# Antibody swaps against a putative adhesin from Actinomycetes

Target, possibly a single domain of the adhesin: MRSDDGSVTAKGFAEPLEVRSADGAVRVGDTTGPLELHTDDASVRALGVASRSVRVSTQDGSVTLELGVVPDLVESRSDDGSISIGLPRDTSYRIETGSDDGSVDVSVPRDEGSAHVVTAHTQDGSVTVRNVD

Starting antibody Fv: VH: DVQLQESGPSLVKPSQTLSLTCSVTGDSNRYEPWSWIRKFPGNRLEYMGYVNSEGNTYYNPSLKSRISITRDTSKNQYYLDLNSVTTEDTATYYCANFELKYWGQGTLVTVSA VL: DIVLTQSPATLSVTPGNSVSLSCRASQSVDFNLHWYQQKSHESPRLLIKYGDALLSGIPSRFSGSGSGTDFTLSINSVETEDFGMYFCQQSNSDLHTFGGGTKLEIK

The site spans several target strands and adjoining loops. VL starts out facing the patch around R27, S43, R45 and E66, while VH lies against D105, S107 to P109 and T128 to D133 and also reaches R89. Numbering is sequential along each chain. Antibody residues are labelled VH or VL, and unlabelled residues are the target's. Each step is compared with the parent, the best design up to that point.

All structures and binding outcomes here are computed, and none rests on a measured affinity.

## 1. VL F31Y

Predicted affinity falls sharply with VL F31Y. The CDR-L1 phenylalanine packs against A25, R27, S43, V44 and R45. Tyrosine keeps S43 and R45 and hydrogen-bonds to the V44 backbone, but loses A25 and R27. The hydroxyl seems to cost more in fit than its bond returns.

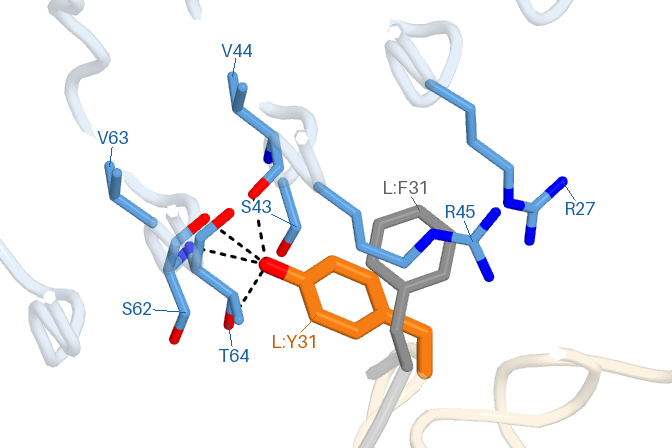
VL F31Y near R27, S43, V44 and R45, with the old side chain gray, the new one orange and target residues blue. Only one of the repeated predictions is pictured each time, with dashes for its possible hydrogen bonds; the discussion ignores those that don't recur across predictions.

## 2. VL Y50W

VL Y50W comes out far behind in the prediction. This CDR-L2 tyrosine rests on R45, L47 and T64, with a backbone hydrogen bond to R45 and another bond to R130. The variant cannot be placed reliably on the target. Tryptophan is larger and lacks the hydroxyl, and either difference could matter.

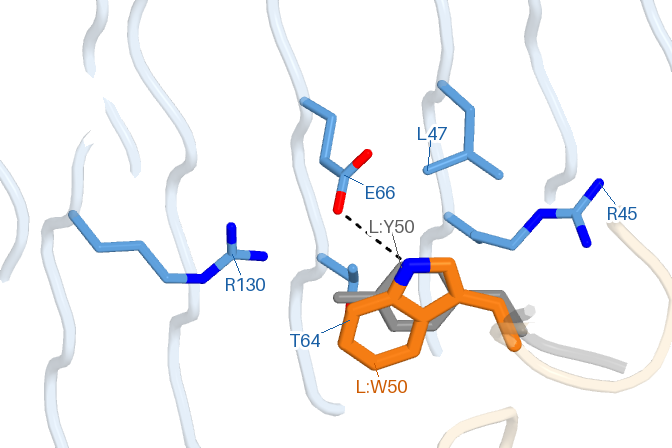
VL Y50W beside R45, L47, T64, E66 and R130.

## 3. VH E99P

VH E99P is a much poorer predicted binder. The CDR-H3 glutamate forms a salt bridge with R130, despite lying near the like-charged E66. With proline, no dependable binding arrangement emerges. Losing the charge and constraining the loop backbone are both plausible causes.

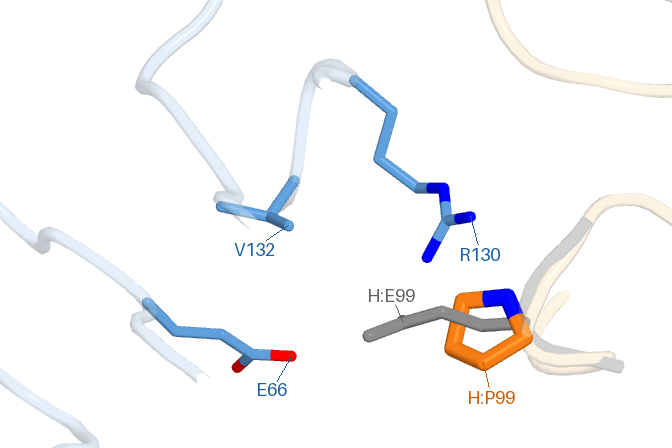
VH E99P with E66, R130 and V132.

## 4. VH Y31F

With VH Y31F, predicted affinity rises. Tyrosine at this CDR-H1 position packs on V108 and P109. Phenylalanine packs on P109 and N131 and forms a backbone-to-backbone hydrogen bond with N131. Removing the hydroxyl may let the ring settle better on this partly nonpolar surface.

There are apparent costs: VH N29 leaves N131, VH P33 loosens from S107, VL Y50 loses its bond to R130, and VH R30 approaches the like-charged R89. The variant becomes the parent.

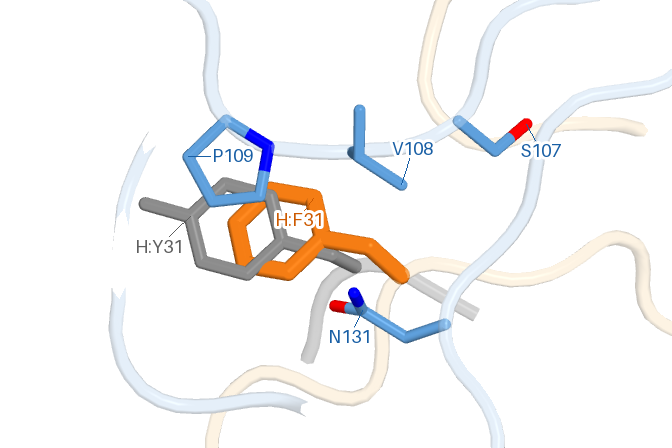
VH Y31F among S107, V108, P109 and N131.

## 5. VH P33L

The prediction puts VH P33L far behind. The proline only grazes D105, S107 and R130, yet the leucine variant has no reliable placement. Such light contacts do not explain the loss. Proline may shape CDR-H1, or leucine may be too bulky.

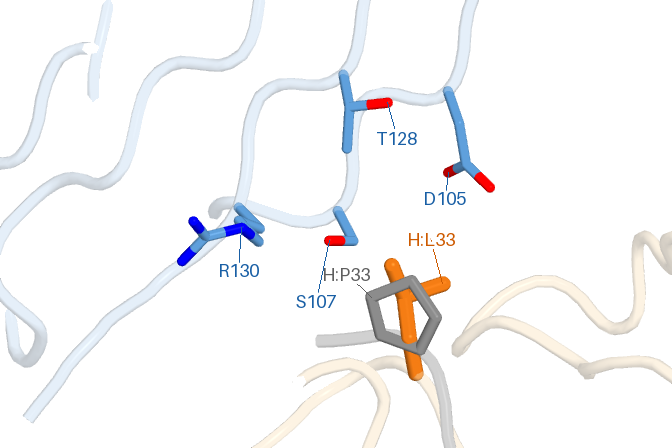
VH P33L near D105, S107, T128 and R130.

## 6. VH F31L, VL F31Y and VL D52Y

Together, VH F31L, VL F31Y and VL D52Y make a much poorer predicted binder, whose position on the target is uncertain. They remove the VH ring from P109 and N131, repeat the swap of step 1, and take away the acid that pairs with R27 and R45. VL F31Y was damaging alone, so the cost of the other two is unknown.

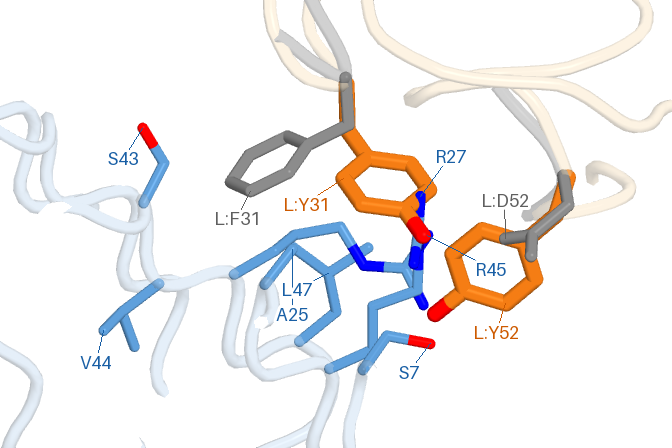
VL F31Y and VL D52Y near A25, R27, S43 and R45, with the variant laid onto the parent's pose.

## 7. VH D27T, F31W and Y50I

Predicted affinity falls steeply for VH D27T, F31W and Y50I. The antibody shifts on the target. VH T27 lacks the aspartate's salt bridge to R89, and VH W31 makes no stable contact in place of those with P109 and N131. VH I50 packs on F13, where tyrosine had bonded to D105, and VH N52 loses D105 too. No single swap can be blamed for the displacement.

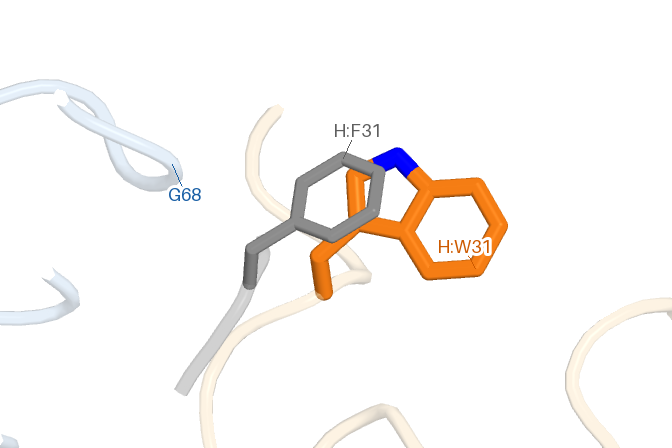
VH F31W near G68, with the parent laid onto the new pose.

## 8. VH S53R, VL D30P and VL D94F

The combination of VH S53R, VL D30P and VL D94F comes out far behind in the prediction. In the parent, VH S53 packs on S107, VL D30 hydrogen-bonds to S43, and VL D94 brushes S126. The variant finds no convincing pose. Arginine may crowd S107, and proline cannot supply the aspartate's side-chain bond, but these effects are not separated.

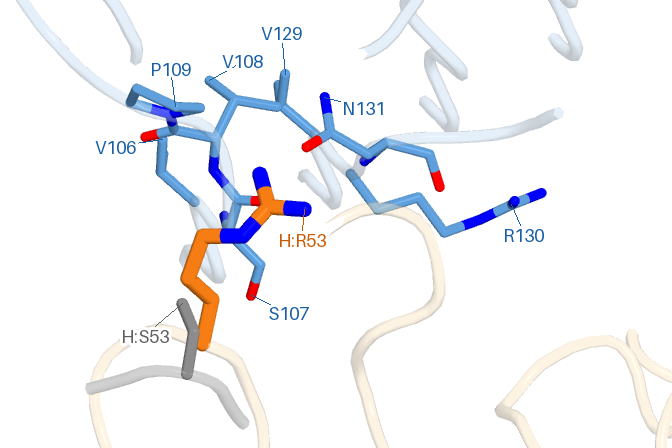
VH S53R near S107, V108, P109 and R130, with the variant laid onto the parent's pose.

## 9. VH F98L

VH F98L is a poorer predicted binder. The CDR-H3 phenylalanine lies on T128 and R130, whereas leucine holds no steady contact. VH F31 also loses its packing and backbone bond with N131. Hydrophobicity alone seems insufficient: a flat ring offers more reach and suits packing against an arginine.

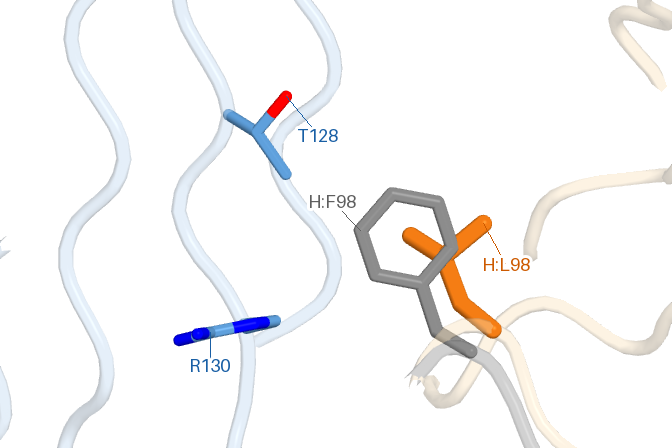
VH F98L beside T128 and R130.

## 10. VH E99D, VL N92K and VL D94K

VH E99D, VL N92K and VL D94K together come out ahead in the prediction. In this parent VH E99 sits near E66 without bridging to R130. The shorter aspartate makes that salt bridge, though it remains near E66. In CDR-L3, VL K94 hydrogen-bonds to S103, where aspartate only skimmed S126, and VL 92 makes no lasting contact as either residue.

Elsewhere, VL Y50 gains a bond to E66 and VH F31 loses packing on N131. The new polar contacts may explain the gain, but no swap is tested alone. All three are carried forward.

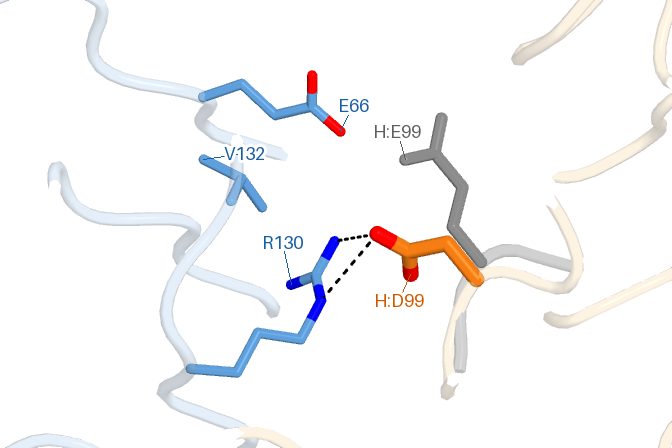
VH E99D with E66, R130 and V132.

## 11. VH R30L, VH E54T and VL Y50F

Predicted affinity falls a long way with VH R30L, VH E54T and VL Y50F. The VH swaps remove salt bridges from VH R30 to D133 and from VH E54 to R110, and neither replacement engages the target. VL F50 keeps the packing and the backbone bond to R45 but loses the bond to E66.

Relief of the repulsion between VH R30 and R89, and a new backbone bond from VL G66 to R27, apparently do not offset these polar losses, whose individual costs are unknown.

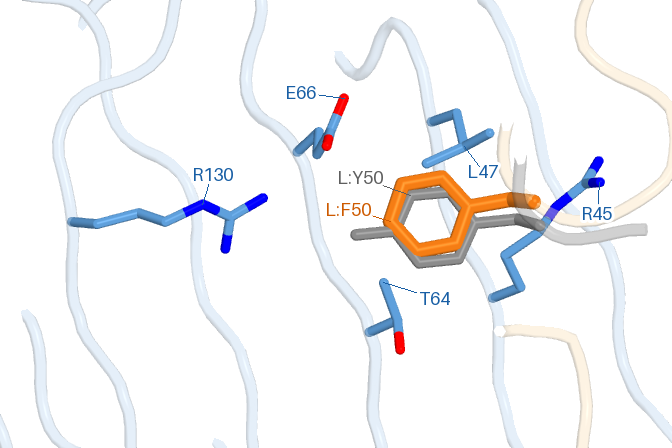
VL Y50F against R45, L47, T64, E66 and R130.

## 12. VH N29I

VH N29I comes out behind in the prediction. The CDR-H1 asparagine now hydrogen-bonds to D90. Isoleucine has no polar group to do so and makes no stable contact. VH E32 gains a salt bridge with R89, but this seems not to compensate.

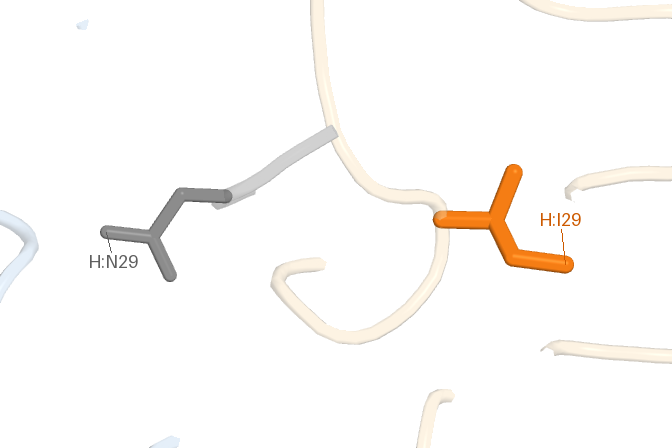
VH N29I, with the parent laid onto the new pose and no target residue close enough to draw.

## 13. VH E32I, S53V and D99H

A much poorer predicted binder results from VH E32I, S53V and D99H, and its placement is unreliable. VH E32 had only marginal contact with S107, R130 and N131. Valine lacks the hydroxyl with which VH S53 can bond to the S107 backbone, and histidine removes the negative charge facing R130. Any of the three could contribute.

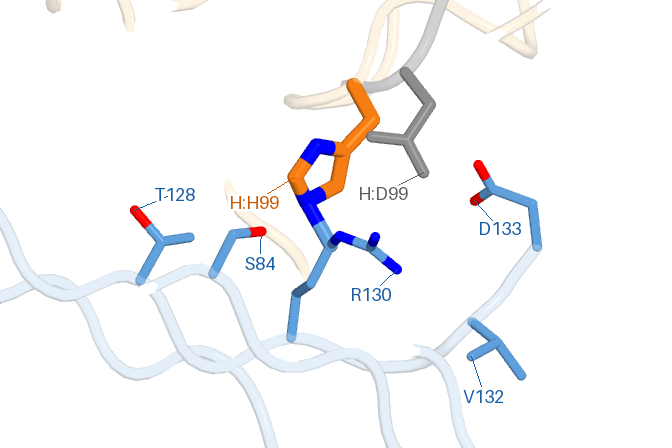
VH D99H near T128, R130, V132 and D133.

## 14. VH S53Y, F98I and D99Y

VH S53Y, F98I and D99Y end up far behind in the prediction. VH Y53 packs on S107 but loses the bond to its backbone. VH I98 fails to hold T128 and R130, much like leucine in step 9, and VH Y99 makes only glancing contact with R130. Losing both the ring and the acid around this arginine probably accounts for part of the drop.

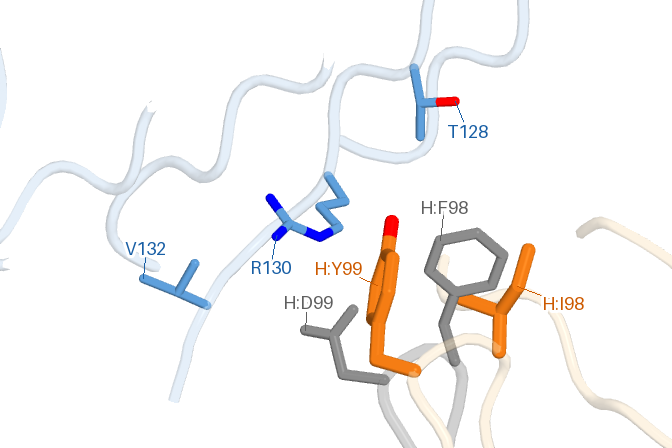
VH D99Y and VH F98I near T128, R130 and V132.

## 15. VH N29Y

VH N29Y is a better predicted binder. Tyrosine gives up the asparagine's bond to D90, but packs on R89 and hydrogen-bonds to D133. VH S28 now bonds to D90 and packs on R89, and VH F31 packs on V108, while VH D27 loses its salt bridge to R89.

Unlike isoleucine in step 12, tyrosine offers a long, flat surface with a polar tip, which appears to suit neighbouring basic and acidic residues. This variant is the new parent.

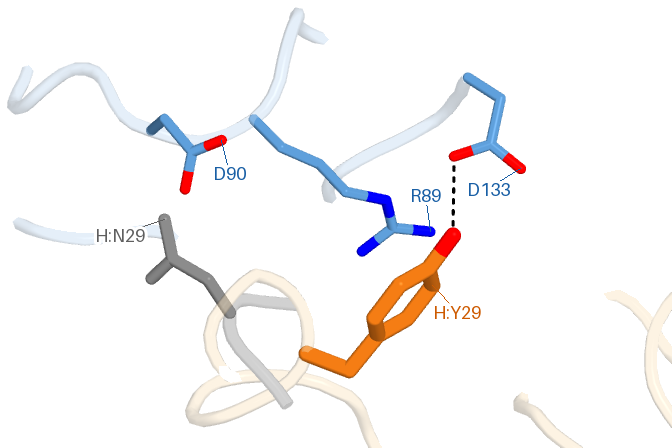
VH N29Y with R89, D90 and D133.

## 16. VH S28D, F98L and D99P

Predicted affinity falls with VH S28D, F98L and D99P. VH D28 loses the serine's contacts with R89 and D90, perhaps because D90 repels it. VH L98 again fails to engage T128 and R130, VH P99 cannot form the salt bridge, and VL Y50 loses packing on E66.

The drop is milder than with proline alone in step 3. The parent differs, but the contacts do not establish why the penalty is smaller.

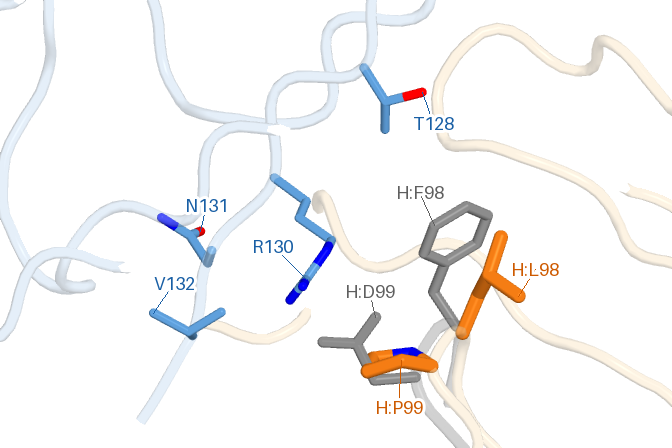
VH D99P and VH F98L near T128, R130, N131 and V132.

## 17. VH S28R

VH S28R leaves predicted affinity about level. Serine packs on R89 and bonds to D90. Arginine packs on both and forms salt bridges with D90 and D133, but brings a positive charge close to R89. VH K101 loses its own bridge to D133, and VH Y102 its packing there. Gains and losses seem to cancel, and the parent is kept.

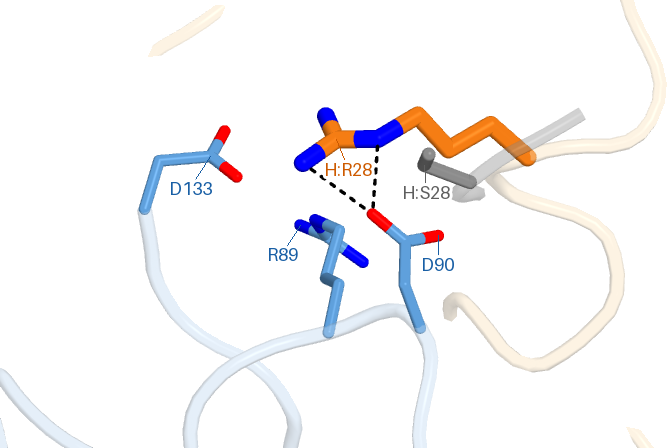
VH S28R among R89, D90 and D133.

## Final design

The best design is that of step 15, carrying VH N29Y, Y31F and E99D with VL N92K and D94K. It is a far better predicted binder than the start, and its interface is modelled with confidence.

Final sequence: VH: DVQLQESGPSLVKPSQTLSLTCSVTGDSYRFEPWSWIRKFPGNRLEYMGYVNSEGNTYYNPSLKSRISITRDTSKNQYYLDLNSVTTEDTATYYCANFDLKYWGQGTLVTVSA VL: DIVLTQSPATLSVTPGNSVSLSCRASQSVDFNLHWYQQKSHESPRLLIKYGDALLSGIPSRFSGSGSGTDFTLSINSVETEDFGMYFCQQSKSKLHTFGGGTKLEIK

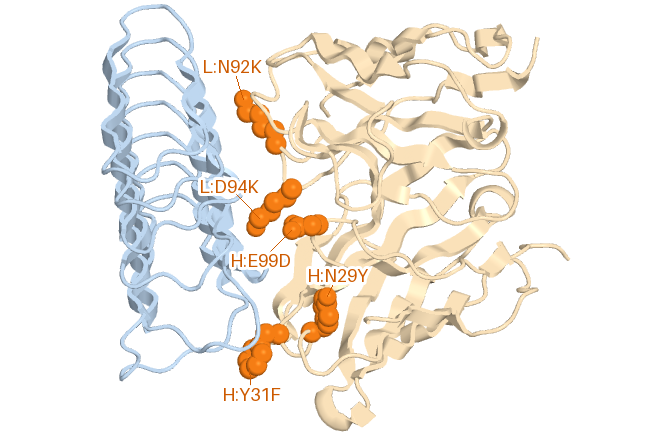
The final complex, with the target pale blue, the antibody pale orange and side chains that differ from the start as orange spheres.

## What the target wants

The predictions favor particular aromatic rings at the main packing sites. Phenylalanine suits VH 31 on V108 and P109, VH 98 on T128 and R130, and VL 31 on the patch from A25 and R27 to R45. Tyrosine suits places where a hydroxyl finds a partner: VH 29 between R89 and D133, and VL 50 beside E66 and R130.

Around these rings, the favored design places acids opposite arginines, with VH D99 at R130, VH E32 at R89 and VL D52 at R27 and R45. Lysines face acids, VH K101 at D133 and VL K49 at E66. VH Y50 and VH N52 bond to D105, VL D30 to S62, and VL K94 to S103. None of these polar contacts is isolated by a single swap in that design, so their separate worth is uncertain.

The predictions argue against tyrosine at VL 31, tryptophan at VL 50, leucine in place of VH P33, aliphatic residues at VH 29 or VH 98, and proline at VH 99. Nor do they reward extra charge for its own sake: a new salt bridge may bring no net gain when it displaces an existing one.